# Fitting an antibody to a carrier domain

The target is a carrier domain-containing protein from Pseudomonadota, possibly just one domain of it. The binding site spans helices and loops, mixing a hydrophobic patch with many acidic side chains.

Target sequence: MELAEITKTVISLARKVDEKNITLTPESALVADLGLESVQIIEFLCEVEDHFDIVIGEDSLADVVTVSDLAELVYHLSREKKL

Starting antibody Fv: VH: QVQLPESGPRLVKPSETLSLTCSVSGESISNGDQFWTWIRQHPGKGLEWIGNILYTGRTRYSPSLKTRLTISIDTSKNQFYLRLNSATAADTAVYYCARAKLIFNGGHLGYLVMDVWGQGTTVTVSS VL: DIVMTQSPLSLPVTPGEPASISCRSSQSQSEFSRFTYVDWYLQKPGQSPQLLIYLSSTRFSGVPDRFSGSGSGTYFTLKISRVEAEDVGVYYCMQKPEGLRTFGQGTKVEIK

Computed backbone of the complex, before any changes:
Amino acid sequence: MELAEITKTVISLARKVDEKNITLTPESALVADLGLESVQIIEFLCEVEDHFDIVIGEDSLADVVTVSDLAELVYHLSREKKL
Amino acid sequence: QVQLPESGPRLVKPSETLSLTCSVSGESISNGDQFWTWIRQHPGKGLEWIGNILYTGRTRYSPSLKTRLTISIDTSKNQFYLRLNSATAADTAVYYCARAKLIFNGGHLGYLVMDVWGQGTTVTVSS
Amino acid sequence: DIVMTQSPLSLPVTPGEPASISCRSSQSQSEFSRFTYVDWYLQKPGQSPQLLIYLSSTRFSGVPDRFSGSGSGTYFTLKISRVEAEDVGVYYCMQKPEGLRTFGQGTKVEIK
């Protein structure tokens, strides 16, 4: 799955937890712009894991700020799983 | 103040199931931002992470124990449970429950740490 | 499976002197990550473990600044700049590969 398709899916999943109903772009900050709290972050991460059939370990979360960052992490994890 | 007392039988016979309860007080186990965790401590090996559970029932298990392991949760009793089938002497340990909570670091998605631990309960597997 | 190997396993110390504990991982973290995902715990005698350091070098709330962590790749270090009597106990490093957690064997710090 290409990065552009992953990015669209991440945005779609983020809308399930977006209480501010803002316009989401790849540059949107998951915490700062969407205002996600810890409960929503965990719900969102579980949705992403289930959709892409991956495990998002805590060893990667501190590197994620934006939708694009998360999409790149998903792309990376999806390729590692298939090796 | 959050407390996580562990309880269950202190002696388990080989081949039987090791079963423990963690009773959560001071907060609801249904909080969706925390992973409820089992860890054990074998005297010769130190700490070993067993697995965790989210309030939805979603689990992650240590690969070395996965085939014998069930972690479950009962939100109505504010408890979560450890069941380890086919016990052997190698399962003799102090068993802890712990809370893994998301902490924020610089505006990123955060980082999960085990910030609250139970007192531990000793389980011996012996004939 | 990732194996975390600590050195030394036993560390007798004199109060007021520095101490250093190392931890080695059998695998590097992903080159994708900017952070080192290693945590350090202390289990004082008769107590449950307590968090000291997370993300390799960040002190948890209430942890004295004499504790510091560092490291990258496969090699990580916890240092105590001036050991105090209350610092005795067993120190564990932990790595978090793919949502799992793997501890080192522990380093027992005790007064000479």
């Amino acid at each position: 799955m290409e990065l552009a398709e992953i990015t669209k899916t991440v945005i779609s999943l983020a809308r399930k937890v977006d209480e501010k109903n803002i316009t989401l772009t790849p540059e949107s900050a998951l915490v700062a712009d969407l205002g996600l709290e810890s409960v929503q972050i965990i719900e969102f991460l579980c949705e992403v894991e289930d959709h892409f059939d991956i495990v998002i370990g805590e060893d990667s979360l501190a590197d994620v700020v934006t939708v694009s960052d998360l999409a790149e992490l998903v792309y990376h994890l999806s390729r590692e799983k298939k090796l | 103040q959050v407390q996580l007392p562990e309880s269950g039988p202190r002696l388990v016979k080989p081949s039987e199931t090791l079963s423990l309860t963690c009773s959560v007080s001071g907060e609801s186990i249904s909080n969706g931002d925390q992973f409820w965790t089992w860890i054990r401590q074998h005297p010769g090996k130190g700490l070993e992470w067993i697995g965790n559970i989210l309030y939805t029932g979603r689990t992650r298990y240590s690969p070395s124990l996965k085939t014998r392991l069930t972690i479950s949760i009962d939100t109505s009793k504010n408890q979560f449970y450890l069941r380890l089938n086919s016990a052997t002497a190698a399962d003799t340990a102090v068993y802890y429950c712990a809370r893994a909570k998301l902490i924020f670091n610089g505006g990123h998605l955060g980082y999960l740490v085990m910030d609250v631990w139970g007192q531990g309960t000793t389980v011996t597997v012996s004939s | 499976d990732i194996v975390m190997t600590q050195s030394p396993l036993s560390l007798p110390v004199t109060p007021g002197e520095p101490a250093s504990i190392s931890c080695r991982s059998s695998q590097s973290q992903s080159e994708f990550s900017r952070f080192t995902y290693v945590d350090w715990y202390l289990q004082k005698p008769g107590q449950s473990p307590q968090l000291l350091i997370y993300l390799s070098s960040t002190r948890f709330s209430g942890v004295p600044d004499r504790f510091s962590g560092s490291g990258s790749g496969t090699y990580f270090t916890l240092k105590i700049s001036r050991v105090e009597a209350e610092d005795v106990g067993v120190y564990y490093c932990m790595q978090k590969p793919e949502g799992l957690r793997t501890f080192g064997q522990g380093t027992k710090v005790e007064i000479k």

Binder residues carry H: for the heavy chain or L: for the light chain, target residues have no prefix, and numbering is sequential along each chain. Every structure and outcome here comes from comparing computed models, not from measurement. Each variant is judged against the parent sequence, the best design so far.

## The heavy-chain loops

There is reason to expect that H:L109E + L:E98K makes binding neither stronger nor weaker. In CDR-H3, H:Leu109 nestles among Leu30, Ile41, Leu45, Leu61 and Val64, whereas glutamate shifts to Val31 and Val65. The CDR-L3 lysine removes a negative charge near Glu80, so one edit may offset the other. The parent sequence stays.

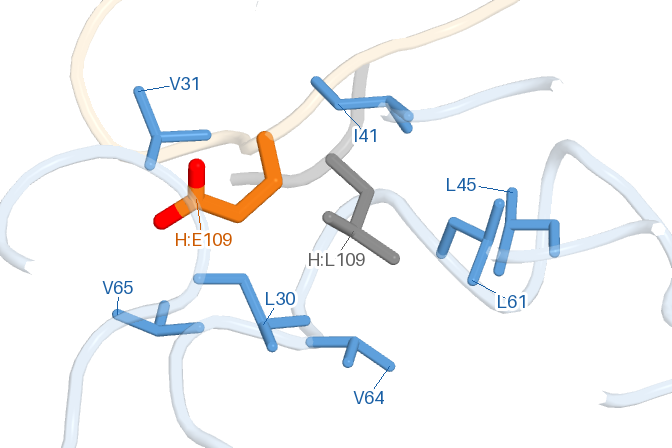
H:L109E near Leu30, Val31 and Val65, with the old side chain gray, the new one orange and target residues blue. Dashes in these pictures mark polar contacts in a single prediction; the text follows the consensus of the predictions, so the two can differ.

The predicted interaction between the target and the H:L54G + H:L112Q variant suffers. H:Leu54 in CDR-H2 rests on Ile42, and H:Leu112 in CDR-H3 on Glu58. The variant cannot be placed reliably, so lost packing is only a plausible cause.

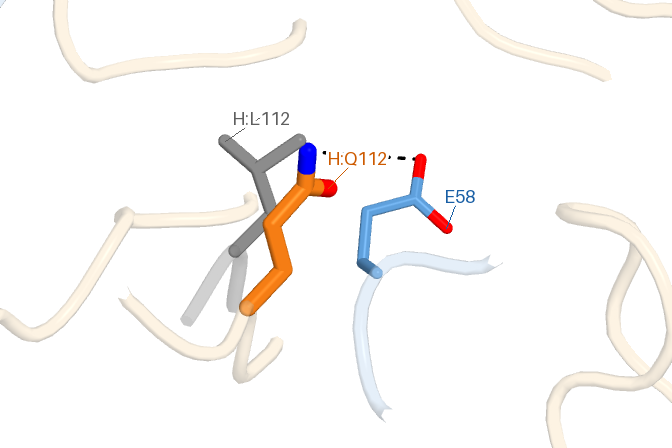
H:L112Q beside Glu58.

As a variant of the parent sequence, H:R60Y + H:H108W is predicted to be a far weaker binder. H:Arg60 in CDR-H2 forms a salt bridge with Glu49, while H:His108 in CDR-H3 hydrogen-bonds to the Ala62 backbone. The new arrangement is uncertain, but tyrosine lacks the charge and tryptophan may be too large.

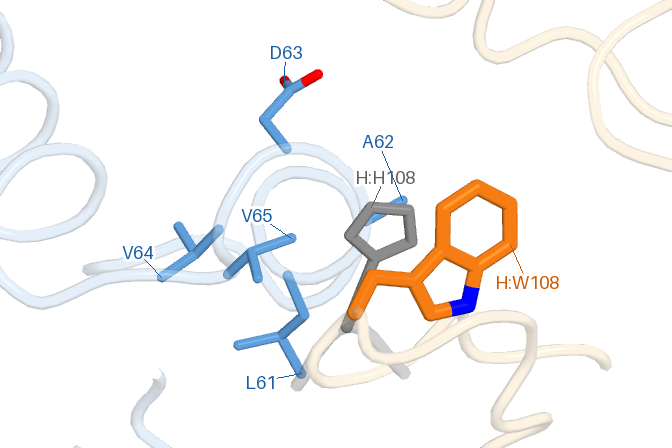
H:H108W beside the stretch from Leu61 to Val65.

Swapping in H:R60Q + H:G110W is expected to leave a weaker binder. The arginine's charge again disappears, and a large ring replaces a CDR-H3 glycine that only grazes Leu61 and Ala62. With no dependable structure, either edit could be responsible.

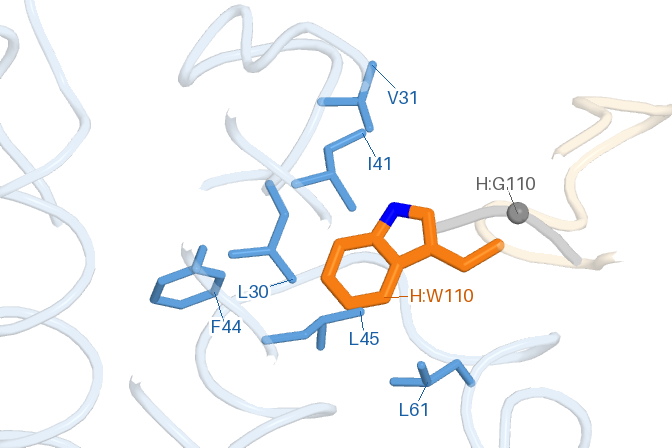
H:G110W with Ile41, Phe44, Leu45 and Leu61.

There is reason to expect that H:D33E + H:G110S leaves binding about the same. In CDR-H1, H:Asp33 hydrogen-bonds to Ser38 and touches Val39; glutamate keeps only packing against Ser38. The small serine, like glycine, makes little contact. Both look tolerable, but neither is kept.

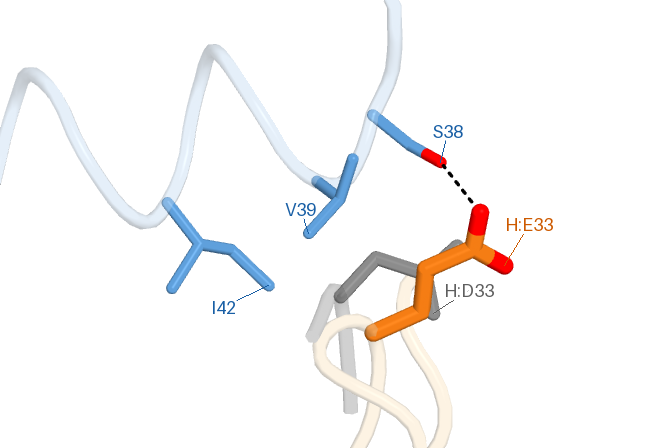
H:D33E near Ser38, Val39 and Ile42.

The modelled interaction with the H:R58Y + H:H108Y variant suffers badly. H:Arg58 in CDR-H2 lies against Cys46 and pairs with Glu49 and Asp50. No trustworthy pose emerges, though losing those salt bridges and enlarging the histidine beside Ala62 could both hurt.

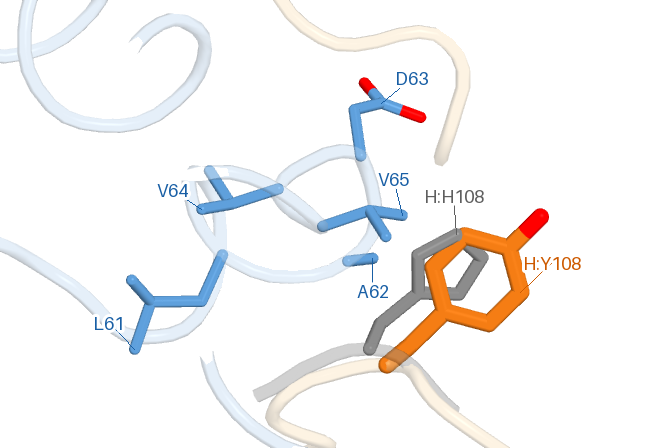
H:H108Y with Ala62, Asp63 and Val65.

Compared with the parent sequence, H:G32A + H:L109F is a far weaker binder in the prediction. H:Gly32 in CDR-H1 only brushes Val39 and Ile42. Alanine might restrict that loop and phenylalanine might crowd the hydrophobic patch, but the variant's placement is too uncertain to tell.

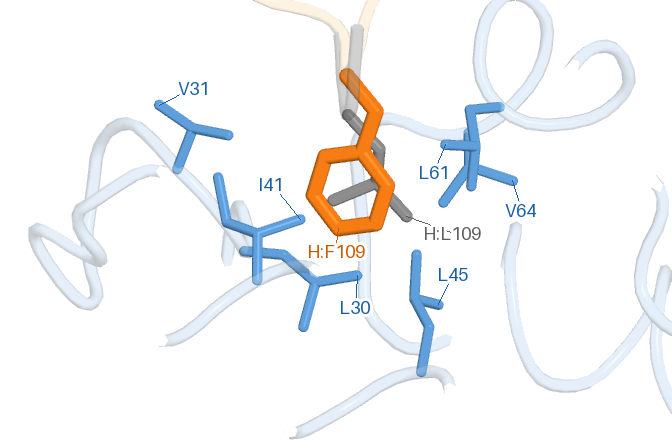
H:L109F among Leu30, Ile41, Leu61 and Val64.

## The light chain and the acidic surface

Swapping in H:G32F + L:G99R is predicted to leave a much weaker binder. L:Gly99 in CDR-L3 skims Val55, Gly57 and Glu58. Arginine might seem suited to that acidic neighbor, yet the complex has no convincing pose. Replacing both glycines with large residues may cost space or backbone freedom.

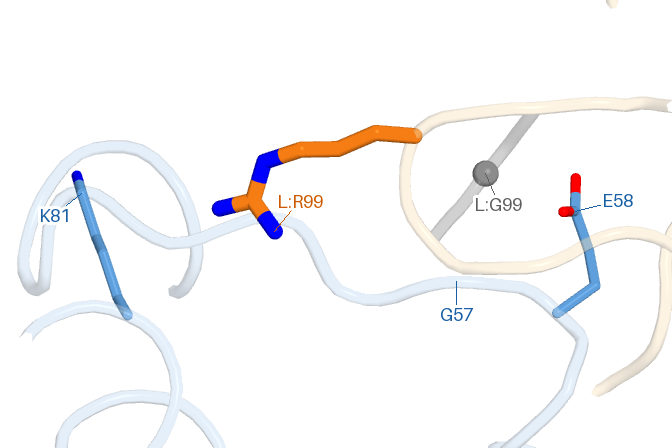
L:G99R near Gly57, Glu58 and Lys81, with the variant laid onto the earlier design's pose.

There is reason to expect that L:S33R + L:E98K makes binding stronger. In CDR-L1, L:Ser33 hydrogen-bonds to Asp63; arginine instead forms salt bridges with Asp69 and Glu72, although neighboring L:Arg34 loses its bonds to Asp63. The lysine makes little contact but removes the like charge near Glu80. Better charge matching probably explains the gain, and this variant becomes the parent sequence.

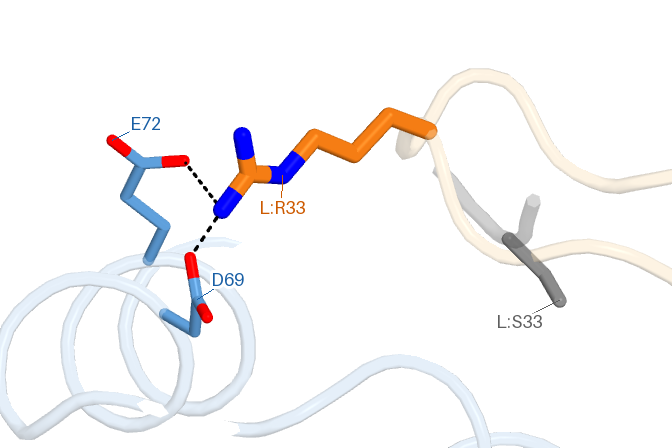
L:S33R with Asp69 and Glu72, the old binder laid onto the new pose.

## The hydrophobic patch

The computed interaction with the H:D33H + H:G110M variant suffers. Histidine still touches Ser38 and Val39 but loses the hydrogen bond. Methionine reaches Ile41 and Leu45, while H:Leu109 lets go of Leu30 and Ile41. Since the earlier H:D33E variant tolerates losing that hydrogen bond, competition for the patch seems the likelier problem.

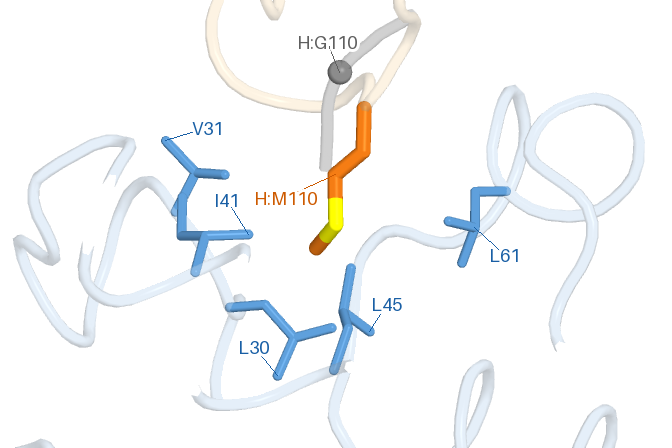
H:G110M near Leu30, Ile41 and Leu45.

As a variant of the parent sequence, H:R60Q + H:L109F is expected to bind far more weakly. Phenylalanine touches more of the patch, including Phe44 and Leu70, but loses leucine's backbone hydrogen bond to Val64. Glutamine gives up salt bridges to Glu49 and Glu58, and those from L:Arg33 vanish too. Extra hydrophobic contact apparently cannot repay these losses.

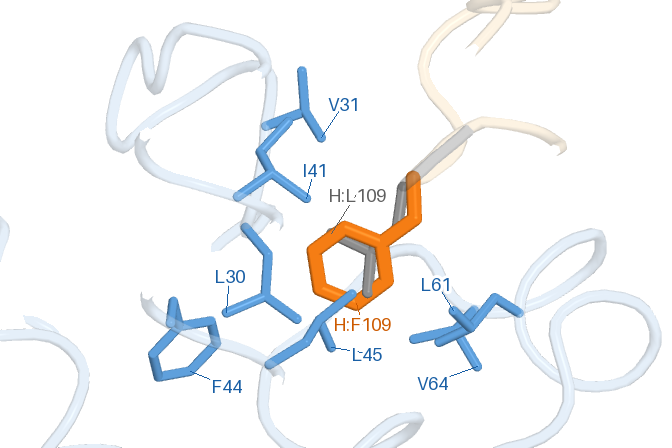
H:L109F with Phe44, Leu45, Leu61 and Val64.

Swapping in H:G32Y + H:L109Y leaves a far weaker binder in the model. H:Tyr32 settles on Ser38 and Val39, seemingly displacing H:Asp33, which loses both. H:Tyr109 occupies the patch without the backbone bond to Val64, and its hydroxyl may be poorly suited to those oily surroundings.

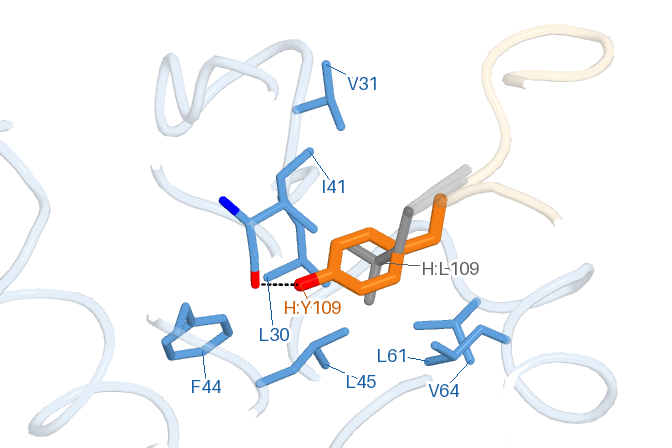
H:L109Y among Leu30, Ile41, Leu45 and Val64.

## Around Asp63 and Ser38

There is reason to expect that H:Y55F + L:R33L makes binding neither stronger nor weaker. In CDR-H2, H:Tyr55 has only a glancing contact with Glu43, which phenylalanine drops. Leucine trades the Asp69 and Glu72 salt bridges for packing on Ser60 and Asp63, while L:Arg34 regains its bonds to Asp63, perhaps compensating. The parent sequence is retained.

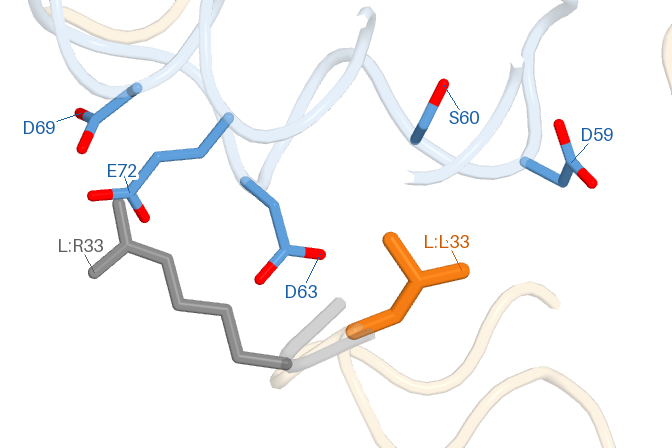
L:R33L with Ser60, Asp63, Asp69 and Glu72.

The predicted interaction with the H:G32P + L:F35L variant suffers greatly. Proline gains packing on Val39. In CDR-L1, leucine stays against Asp63 but lacks the backbone hydrogen bond that L:Phe35 makes there. These modest changes hardly explain so large a drop; proline may strain a loop that depends on glycine.

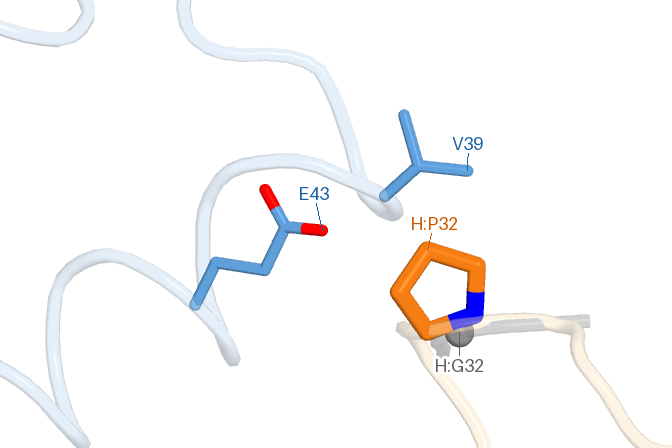
H:G32P near Val39 and Glu43.

Relative to the parent sequence, H:F35M + H:H108Y is computed to be a weaker binder. In CDR-H1, methionine exchanges a faint contact with Ile42 for one with Glu58. Tyrosine keeps Ala62 and adds Val65, but H:Asp33 and H:Leu102 lose contacts around Ser38, suggesting that the heavy chain sits less snugly.

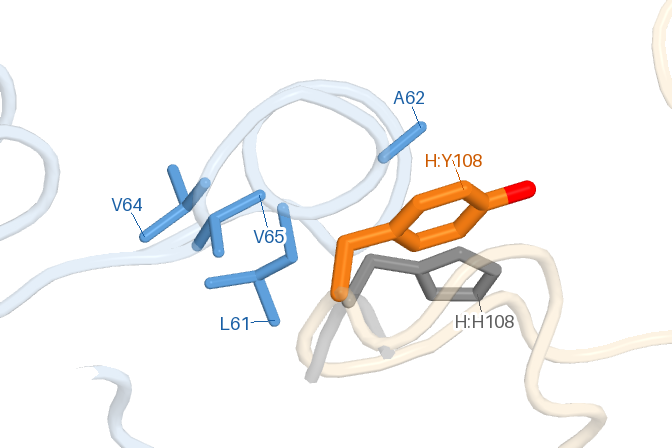
H:H108Y beside Ala62 and Val65.

Swapping in H:F104M + L:R34K is predicted to leave a stronger binder. In CDR-H3, methionine preserves the packing of H:Phe104 on Ser38 and Ile41 and adds Val31. L:Arg34 only grazes Asp63 in the parent sequence, and lysine finds no lasting partner. The flexible methionine may fit better than a rigid ring, though neither edit is tested alone. Both are kept.

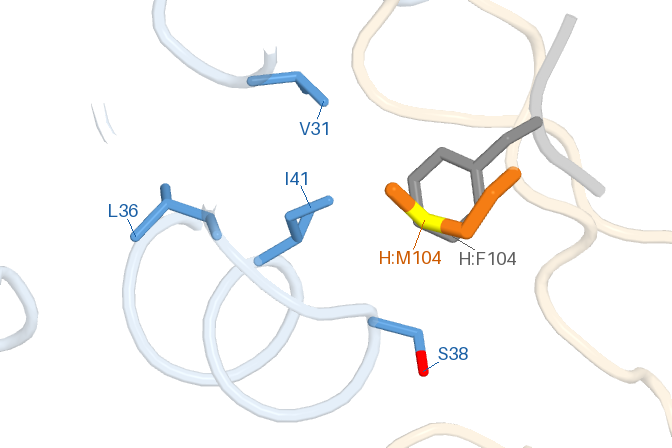
H:F104M with Val31, Leu36, Ser38 and Ile41.

## What the target wants

The best design carries H:F104M + L:S33R + L:R34K + L:E98K. It is predicted to bind far better than the starting antibody, with moderate confidence in the modelled interface.

Final sequence: VH: QVQLPESGPRLVKPSETLSLTCSVSGESISNGDQFWTWIRQHPGKGLEWIGNILYTGRTRYSPSLKTRLTISIDTSKNQFYLRLNSATAADTAVYYCARAKLIMNGGHLGYLVMDVWGQGTTVTVSS VL: DIVMTQSPLSLPVTPGEPASISCRSSQSQSEFRKFTYVDWYLQKPGQSPQLLIYLSSTRFSGVPDRFSGSGSGTYFTLKISRVEAEDVGVYYCMQKPKGLRTFGQGTKVEIK

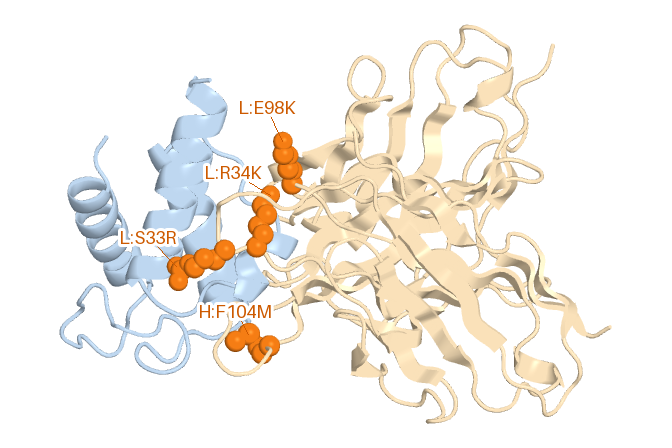
The final complex, with the target pale blue, the binder pale orange and side chains that differ from the start as orange spheres.

The predictions favor aliphatic side chains on the hydrophobic surface: H:Leu109 against Leu30, Ile41, Leu61 and Val64, H:Met104 reaching Val31, and H:Leu54 and H:Leu102 on Ile42. They also favor positive charge facing the acids, with H:Arg58 and H:Arg60 covering Glu49, Asp50 and Glu58, L:Arg101 at Glu58, and lysine in place of L:Glu98. L:Arg33 suits Asp69 and Glu72, although a variant with leucine there does about as well.

Because the edits come in pairs, blame for individual losses is tentative. Still, the predictions favor keeping H:Gly32 and a small residue at H:110, and they argue against neutralizing the CDR-H2 arginines, enlarging H:His108 or placing an aromatic ring at H:109, even when the bigger side chain touches more of the target.